Student: A lysine on one of the target's loops lies against aromatic side chains of the nanobody's framework. What surrounds it? The target is a bacterial DUF167 domain-containing protein.

Target sequence: MLTIKVKVLTNTKEESIEQLSSGEYKIKTRSKPISGDANCSVIRIISKHFKVKERDISIKIGQRSNSKIVQIEDGIEK

Starting nanobody: DVQLQESGGGLVQAGGSLRLSCAASGSISSFFSVGWWRQAPGKEREFVARITRKGRIYLADSVKGRFTISIDSAENTLALQMNRLKPEDTAVYYCFALNTQEYWGQGTQVTVSS

Here is the predicted structure of the unmutated complex.
Amino acid sequence: MLTIKVKVLTNTKEESIEQLSSGEYKIKTRSKPISGDANCSVIRIISKHFKVKERDISIKIGQRSNSKIVQIEDGIEK
Amino acid sequence: DVQLQESGGGLVQAGGSLRLSCAASGSISSFFSVGWWRQAPGKEREFVARITRKGRIYLADSVKGRFTISIDSAENTLALQMNRLKPEDTAVYYCFALNTQEYWGQGTQVTVSS
């Protein structure tokens, strides 16, 4: 399991992900801050960056905050 | 600090095979995941394949059925077996390793002639 801290900037013109330091990332999303779309967009961006399934990504802390703790599973058992 | 070094690139005719290797200065099996990305001239770097510490494999759709990714724990290497190569597979191939830090190799050129 991988745990990362994510700082989210919403309402941006471009989407991006950038590593700030070990275990810490900055995500820019076009999504608006108040809708559930921001969390979905964060999960999608992480999924594309790390090449993991969206179902393996969980926002554990900060679902309604621009500062989030995210866990990524090491493959799901069937 | 982890160093990654690719080898095995080269020129091959379409339909041929190549095997890439990536040597790591640290234990390669200790990473959350390890994998391969590639970049063709004028294009963005694109995902090819990854394997997790638990052996879970994900391949890009464009290489499924042709490429195989594996870890040799005894040799401490990551391998990419590339079969039925096509000209569109021509790129610089980068080894990638992930824990809390992202590590990249220097890249190895693969050129597939028609």
């Amino acid at each position: 399991m991988l745990t990362i801290k994510v700082k989210v900037l919403t309402n941006t013109k471009e989407e991006s992900i950038e590593q700030l330091s070990s275990g810490e990332y900055k995500i820019k999303t076009r999504s608006k801050p108040i809708s559930g779309d921001a969390n979905c967009s964060v999960i999608r961006i992480i999924s594309k960056h790390f090449k993991v399934k969206e179902r393996d990504i969980s926002i554990k802390i900060g679902q309604r905050s621009n500062s989030k703790i995210v866990q990524i599973e090491d493959g799901i058992e069937k | 600090d982890v160093q990654l070094q690719e080898s095995g690139g080269g020129l091959v005719q379409a339909g041929g095979s190549l095997r890439l290797s990536c040597a790591a200065s640290g234990s390669i099996s200790s990473f959350f995941s390890v994998g391969w990305w590639r970049q063709a001239p004028g294009k963005e770097r694109e995902f090819v394949a990854r394997i997790t510490r638990k052996g879970r494999i994900y391949l890009a759709d464009s290489v499924k059925g042709r490429f195989t990714i594996s870890i040799d724990s005894a040799e401490n290497t990551l391998a990419l077996q590339m079969n039925r190569l096509k000209p569109e597979d021509t790129a610089v191939y980068y080894c990638f390793a992930l824990n809390t830090q992202e590590y990249w190799g220097q890249g190895t050129q693969v050129t597939v002639s028609s």

Tutor: Every structure and binding change here is a computational prediction, not an observation. Numbering runs sequentially along each chain, without an antibody scheme. That lysine is target K51, met by binder W37, F47, R50 and Y58. Binder F32 in CDR1 rests on target M1, L2 and I72 through D74. CDR2 approaches the target's tail around D74, while CDR3 spans target L2, Q19, S22, G23, Y25, H49 and F50.

Student: Is the R56N variant, altered in CDR2, predicted to lose affinity?

Tutor: No, it gains predicted affinity and becomes the current lead. Binder R56 packed on target G75 and E77, forming a salt bridge with the latter. Asparagine gives up that bridge but hydrogen bonds to target D74 and the backbone of G75 and E77, and packs on I76 and E77. Binder K54 also gains a bond to the D74 backbone. A short amide seems to suit this loop better than a long, charged side chain.

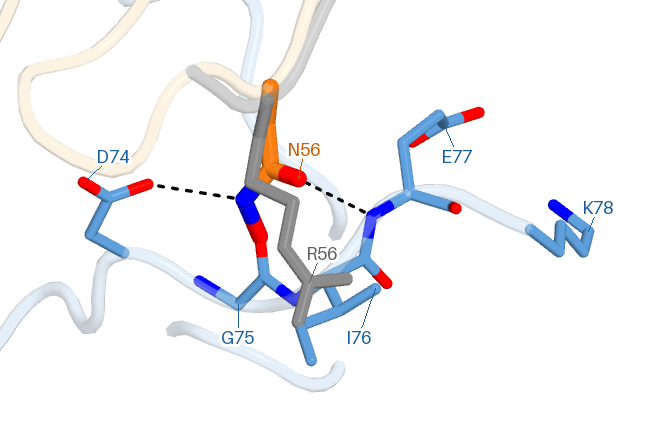
R56N is shown near target D74, G75 and E77, with the old side chain gray, the new one orange and target residues blue. Dashes in these pictures mark polar contacts in a single prediction; only those that persist from model to model count as bonds in the text.

Student: Suppose I say that R50F with E102D would impair recognition. True?

Tutor: True, predicted recognition is badly impaired, and no reliable pose emerges. In CDR2, R50 hydrogen bonded to the backbone of target K51, which a phenylalanine side chain cannot do. In CDR3, E102 reached target Y25 and H49, and aspartate may be too short. Either substitution could be responsible.

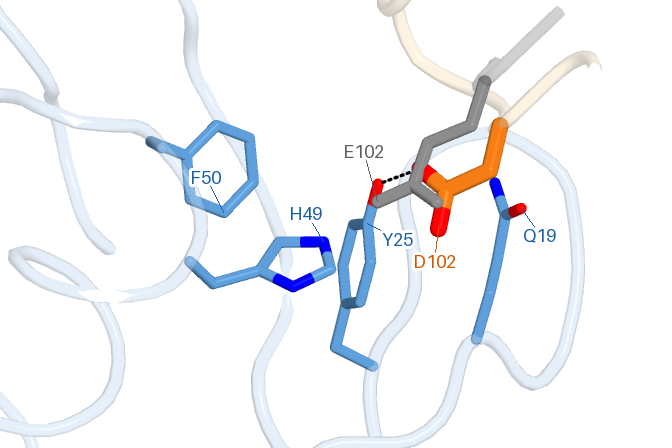
E102D is shown with target Q19, Y25, H49 and F50.

Student: What is the expected impact of Q101S, in CDR3, on binding strength?

Tutor: Predicted strength decreases. Glutamine hydrogen bonded to target Q19, whereas serine bonds to S22, and binder T100 loses its backbone bond to Q19. The shorter side chain apparently leaves that target strand less well held.

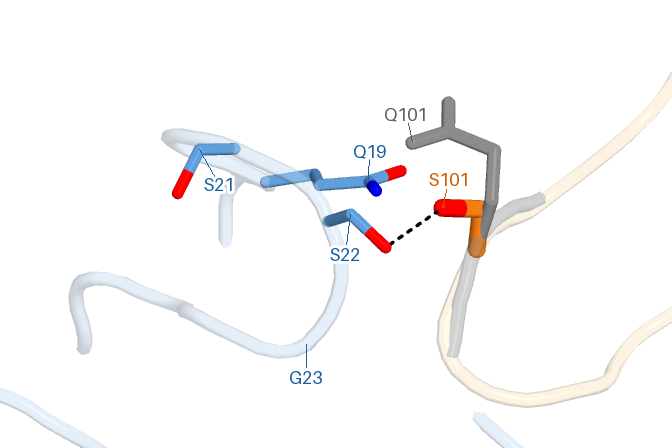
Q101S is shown with target Q19, S22 and G23.

Student: Does F32Y render the binder less effective?

Tutor: Yes, less effective in the model. Tyrosine adds a hydrogen bond to the backbone of target E73 and packs on V52, but leaves M1 and I72. Binder R53 also loses its backbone bond to target D74. Accommodating the hydroxyl probably shifts the ring from its hydrophobic seat.

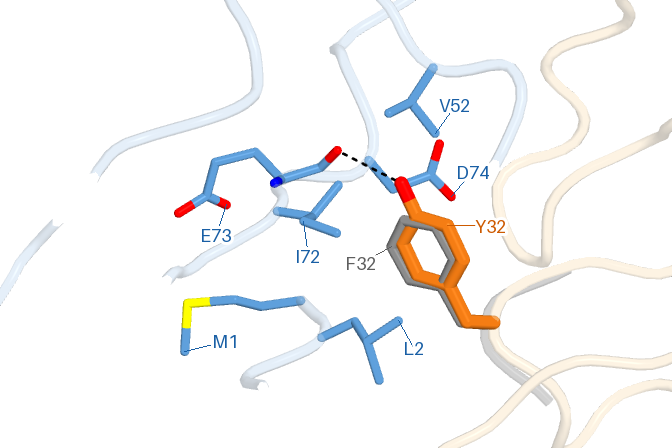
F32Y is shown among target M1, L2, V52, I72, E73 and D74.

Student: Does Q101E give better affinity than the current lead has?

Tutor: No, much poorer predicted affinity. Glutamate still bonds to target Q19 and adds S22, but other contacts disappear: binder R53 with target D74, binder Y58 with target K51, and the binder E102 backbone with target Q19. A negative charge beside binder E102 may be unfavorable, though the local contacts alone don't explain such a drop.

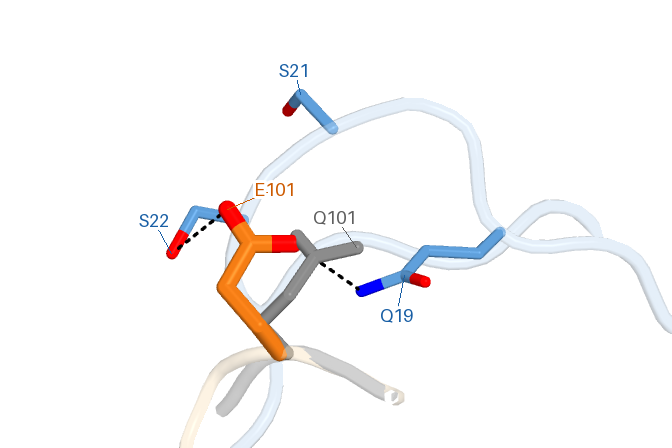
Q101E is shown with target Q19, S21 and S22.

Student: Does the R50W variant lose affinity?

Tutor: Yes, a large loss is predicted, and the binder's placement becomes uncertain. This isolates position 50. A bulky, rigid indole presumably cannot reproduce arginine's flexible reach to the backbone of target K51.

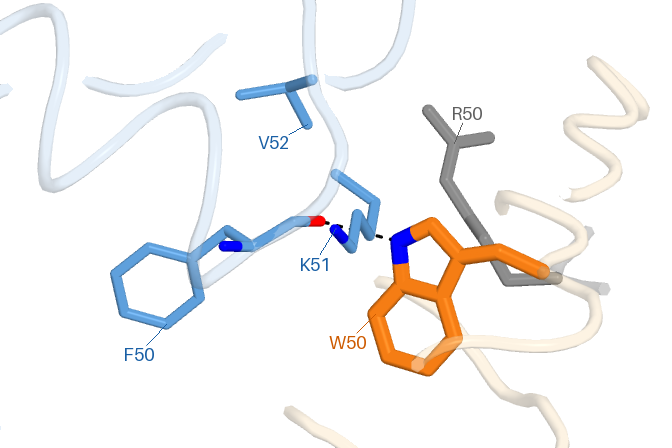
R50W is shown with target F50, K51 and V52.

Student: Would it be true to say that Q101N with E102Q impairs recognition?

Tutor: It would: predicted recognition falls sharply, with no dependable pose. Asparagine shortens the side chain that reached target Q19, while glutamine removes the charge from the one bonding to target Y25 and H49. Both look conservative, and their effects cannot be separated here.

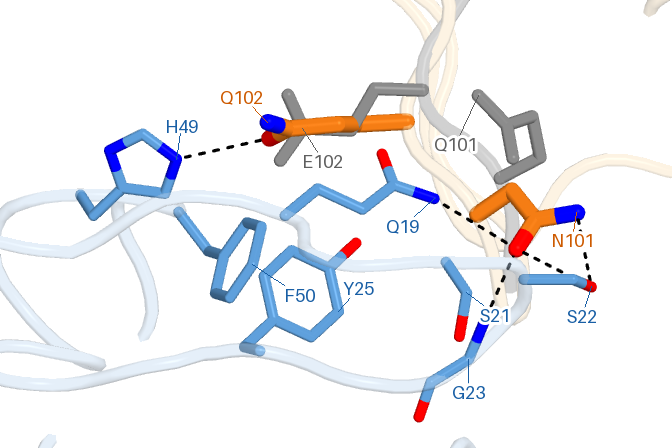
Q101N and E102Q are shown with target Q19, S22, Y25 and H49.

Student: How do N56S and Y58I together affect binding strength?

Tutor: Predicted strength is about the same, so the current lead stays. Serine only grazes target D74 and G75, and isoleucine only brushes target K51. Binder R53 and K54 lose their bonds to target D74, as does the binder E102 backbone to target Q19. The thinner contacts don't explain the unchanged outcome.

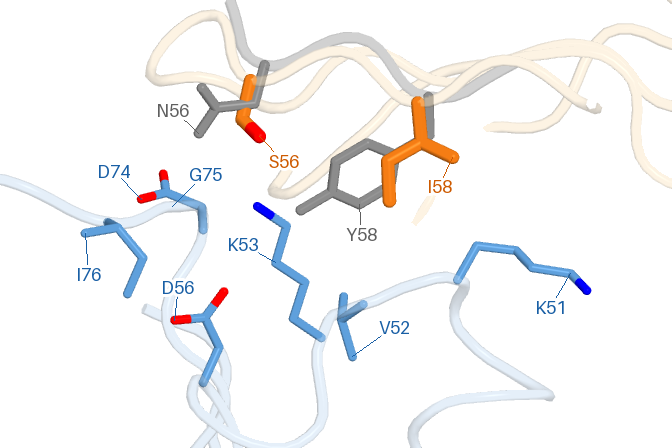
N56S and Y58I are shown with target K51, D74 and G75.

Student: Do F32L and R53Y make the binder less effective?

Tutor: Yes, far less effective by prediction, and no convincing complex forms. Leucine lacks the broad ring that covered target M1, L2 and I72. R53, in CDR2, bonded to target D74 through its backbone, which tyrosine could in principle retain. That makes position 32 my suspect, but this pair cannot settle it.

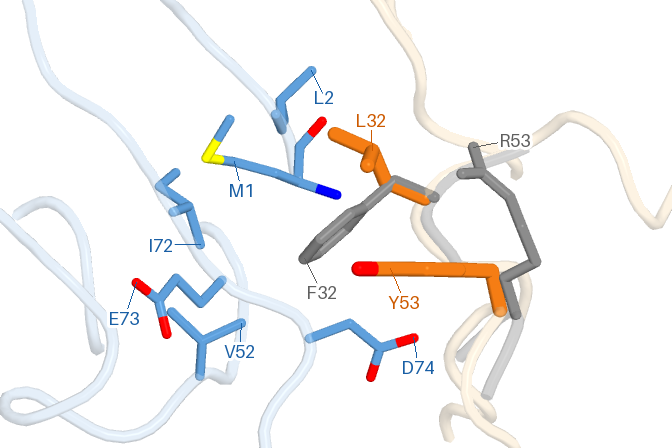
F32L and R53Y are laid onto the earlier design's pose, near target M1, L2, I72 and D74.

Student: Does E102T offer better affinity than the current lead?

Tutor: No, far poorer computed affinity, without a trustworthy pose. Glutamate packed on target Y25 and bonded to Y25 and H49. Short, branched threonine probably cannot span that distance.

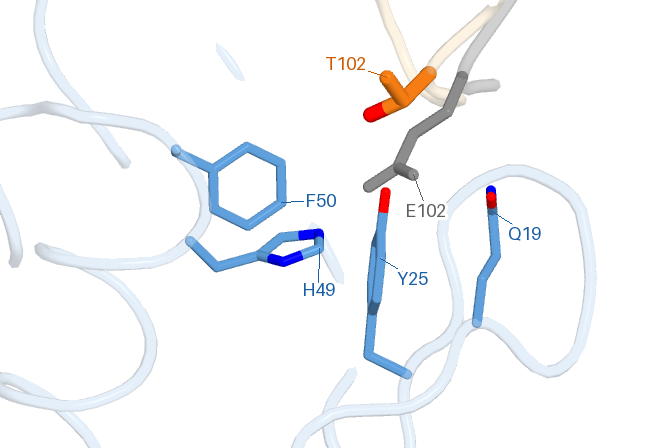
E102T is shown with target Q19, Y25, H49 and F50.

Student: Does the variant with R53K and E102Y lose affinity?

Tutor: No, it gains predicted affinity and becomes the current lead. Lysine keeps the backbone bond to target D74. Tyrosine gives up glutamate's contacts with target Q19 and Y25, but packs on H49 and F50 and bonds to the H49 backbone. Binder T100 moves its backbone bond from target Q19 to Y25, and binder L98 leaves target L2. Aromatic packing against the target's helix is a plausible reason, although neither substitution is tested alone.

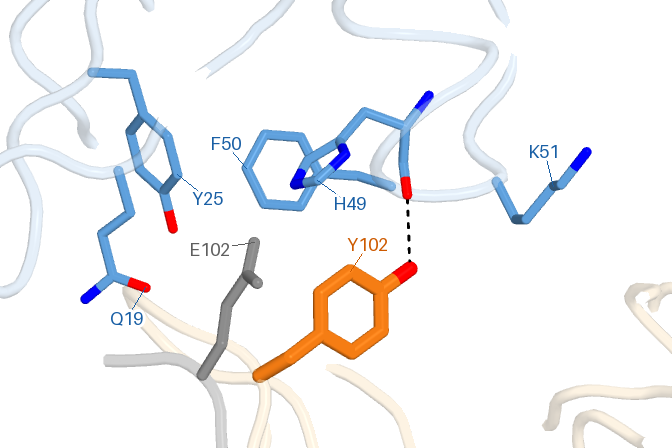
E102Y is shown with target Y25, H49 and F50.

Student: My next statement is that S29N, N99R and T100L together would impair recognition. True?

Tutor: Not true; predicted recognition stays roughly steady, and none is carried forward from this design. Position 29, in CDR1, has no stable target contact, and position 99, in CDR3, only skims target L2 either way. L100 loses threonine's bond to target S22 and its packing on L2, but keeps the backbone bonds to G23 and Y25, while binder L98 regains L2. The backbone at 100 may matter more than its hydroxyl.

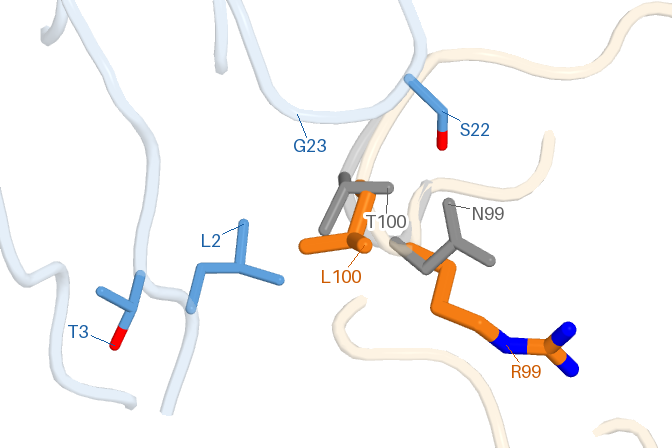
T100L and N99R are shown with target L2, S22 and G23.

Student: What does F32V do to binding strength?

Tutor: Predicted strength drops steeply, and the model cannot place the binder with confidence. In the current lead, phenylalanine covers target M1, L2, V52 and I72 through D74. Valine is hydrophobic too, but likely too small to fill that space.

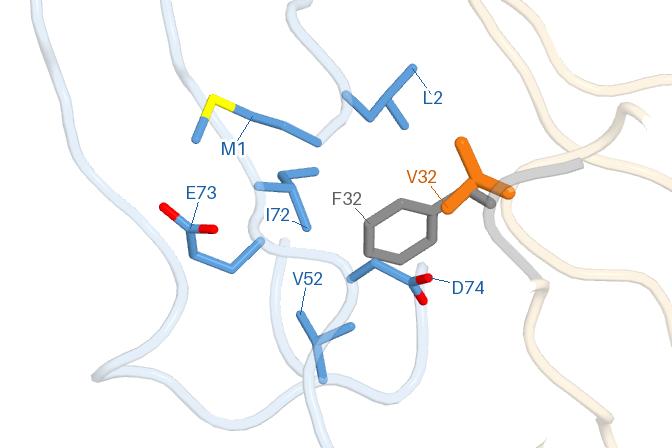
F32V is shown among target M1, L2, V52, I72, E73 and D74.

Student: Does S29N alone render the binder less effective?

Tutor: No, it is predicted to be about equally effective, and the current lead stands. Neither serine nor asparagine makes lasting contact with the target, which fits the result.

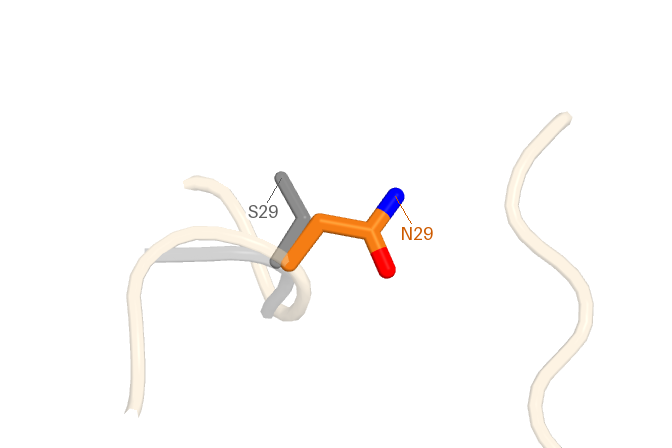
S29N is shown with no target residue close enough to be drawn.

Student: Do S30D, Y58L and T100L give better affinity than the current lead has?

Tutor: Yes, better predicted affinity, making this the current lead. Position 30, in CDR1, has no steady contact before or after. L58 packs on target K51 as tyrosine did, presumably against the lysine's hydrocarbon stem. L100 loses the bond to target S22 and the packing on L2, but keeps the backbone bonds to G23 and Y25. Binder Q101 now picks up target S22, and binder L98 packs on L2. No substitution can take sole credit, especially as T100L also appeared in a design with no net gain.

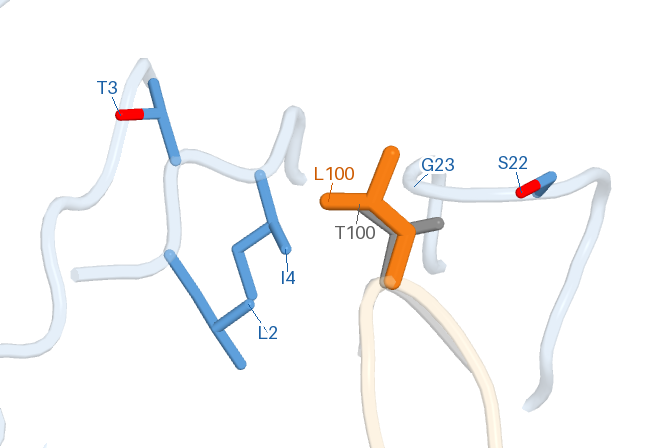
T100L is shown with target L2, S22 and G23.

Student: Does a variant with R50V, L100W and Q101V lose affinity?

Tutor: Yes, heavily by prediction, and its pose is unresolved. Valine side chains cannot make the hydrogen bonds of R50 to target K51 or of Q101 to target Q19 and S22. Tryptophan may also crowd the backbone pairing with target G23. Any of these could contribute.

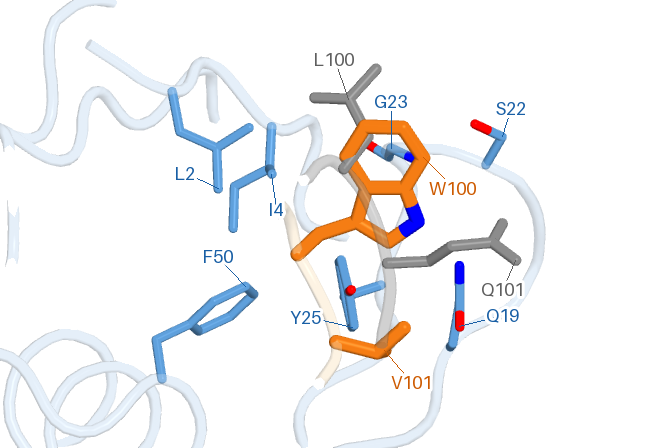
L100W and Q101V are shown with target Q19, S22, G23 and Y25.

Student: And the statement that N56A, Q101V and Y102W would impair recognition?

Tutor: True, predicted recognition is greatly impaired. A56 packs on target G75 instead of bonding to D74. Binder K53 and K54 lose their D74 bonds, and binder T52 shifts its bond to the D74 backbone. V101 packs on target S22 without glutamine's hydrogen bonds. W102 keeps the packing on target H49 and F50 and bonds to Y25 and H49, while binder L100 gains contacts with target L2 and Q19. The lost polar contacts may outweigh these gains, but the substitutions aren't separated.

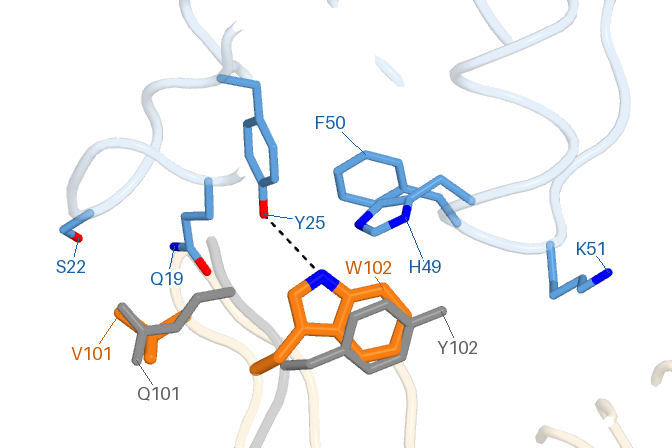
Y102W and Q101V are shown with target Q19, S22, Y25, H49 and F50.

Student: Which design comes out best overall?

Tutor: The one carrying S30D, R53K, R56N, Y58L, T100L and E102Y. Its predicted binding is far better than the start's, and its interface is modelled with confidence.

Final nanobody: DVQLQESGGGLVQAGGSLRLSCAASGSISDFFSVGWWRQAPGKEREFVARITKKGNILLADSVKGRFTISIDSAENTLALQMNRLKPEDTAVYYCFALNLQYYWGQGTQVTVSS

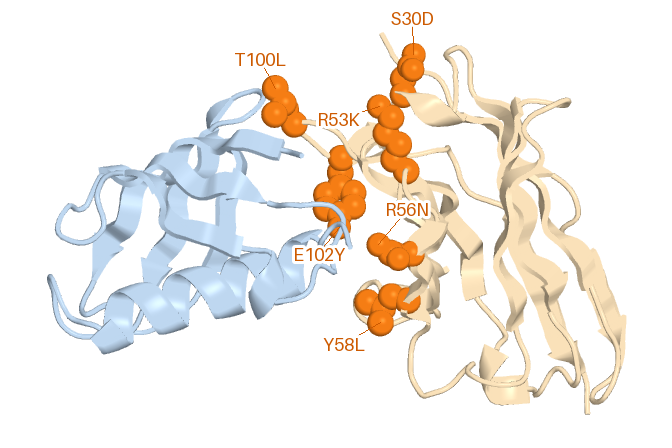
The whole final complex is shown, with the target pale blue, the binder pale orange and side chains that differ from the start as orange spheres.

Student: So what does this target want from a binder?

Tutor: The predictions favor phenylalanine at binder 32, on the patch around target L2 and I72. They favor arginine at 50 to reach the backbone of target K51, with W37, F47 and leucine or tyrosine at 58 packed around that lysine. Target D74 is held by binder T52, the backbone at 53 and 54, and N56, where asparagine beats arginine, although serine is tolerated alongside Y58I.

In CDR3, they favor L98 on target L2 and F50, a backbone at 100 paired with target G23 and Y25, and neutral glutamine at 101 for target Q19 and S22. Position 102 seems to need reach, with tyrosine against target H49 and F50 in the best design. Position 29 appears permissive.

The predictions argue against shrinking or hydroxylating F32, putting tryptophan at 50, shortening 101 or 102, and placing a negative charge at 101. An added hydrogen bond is not enough when contacts elsewhere slip.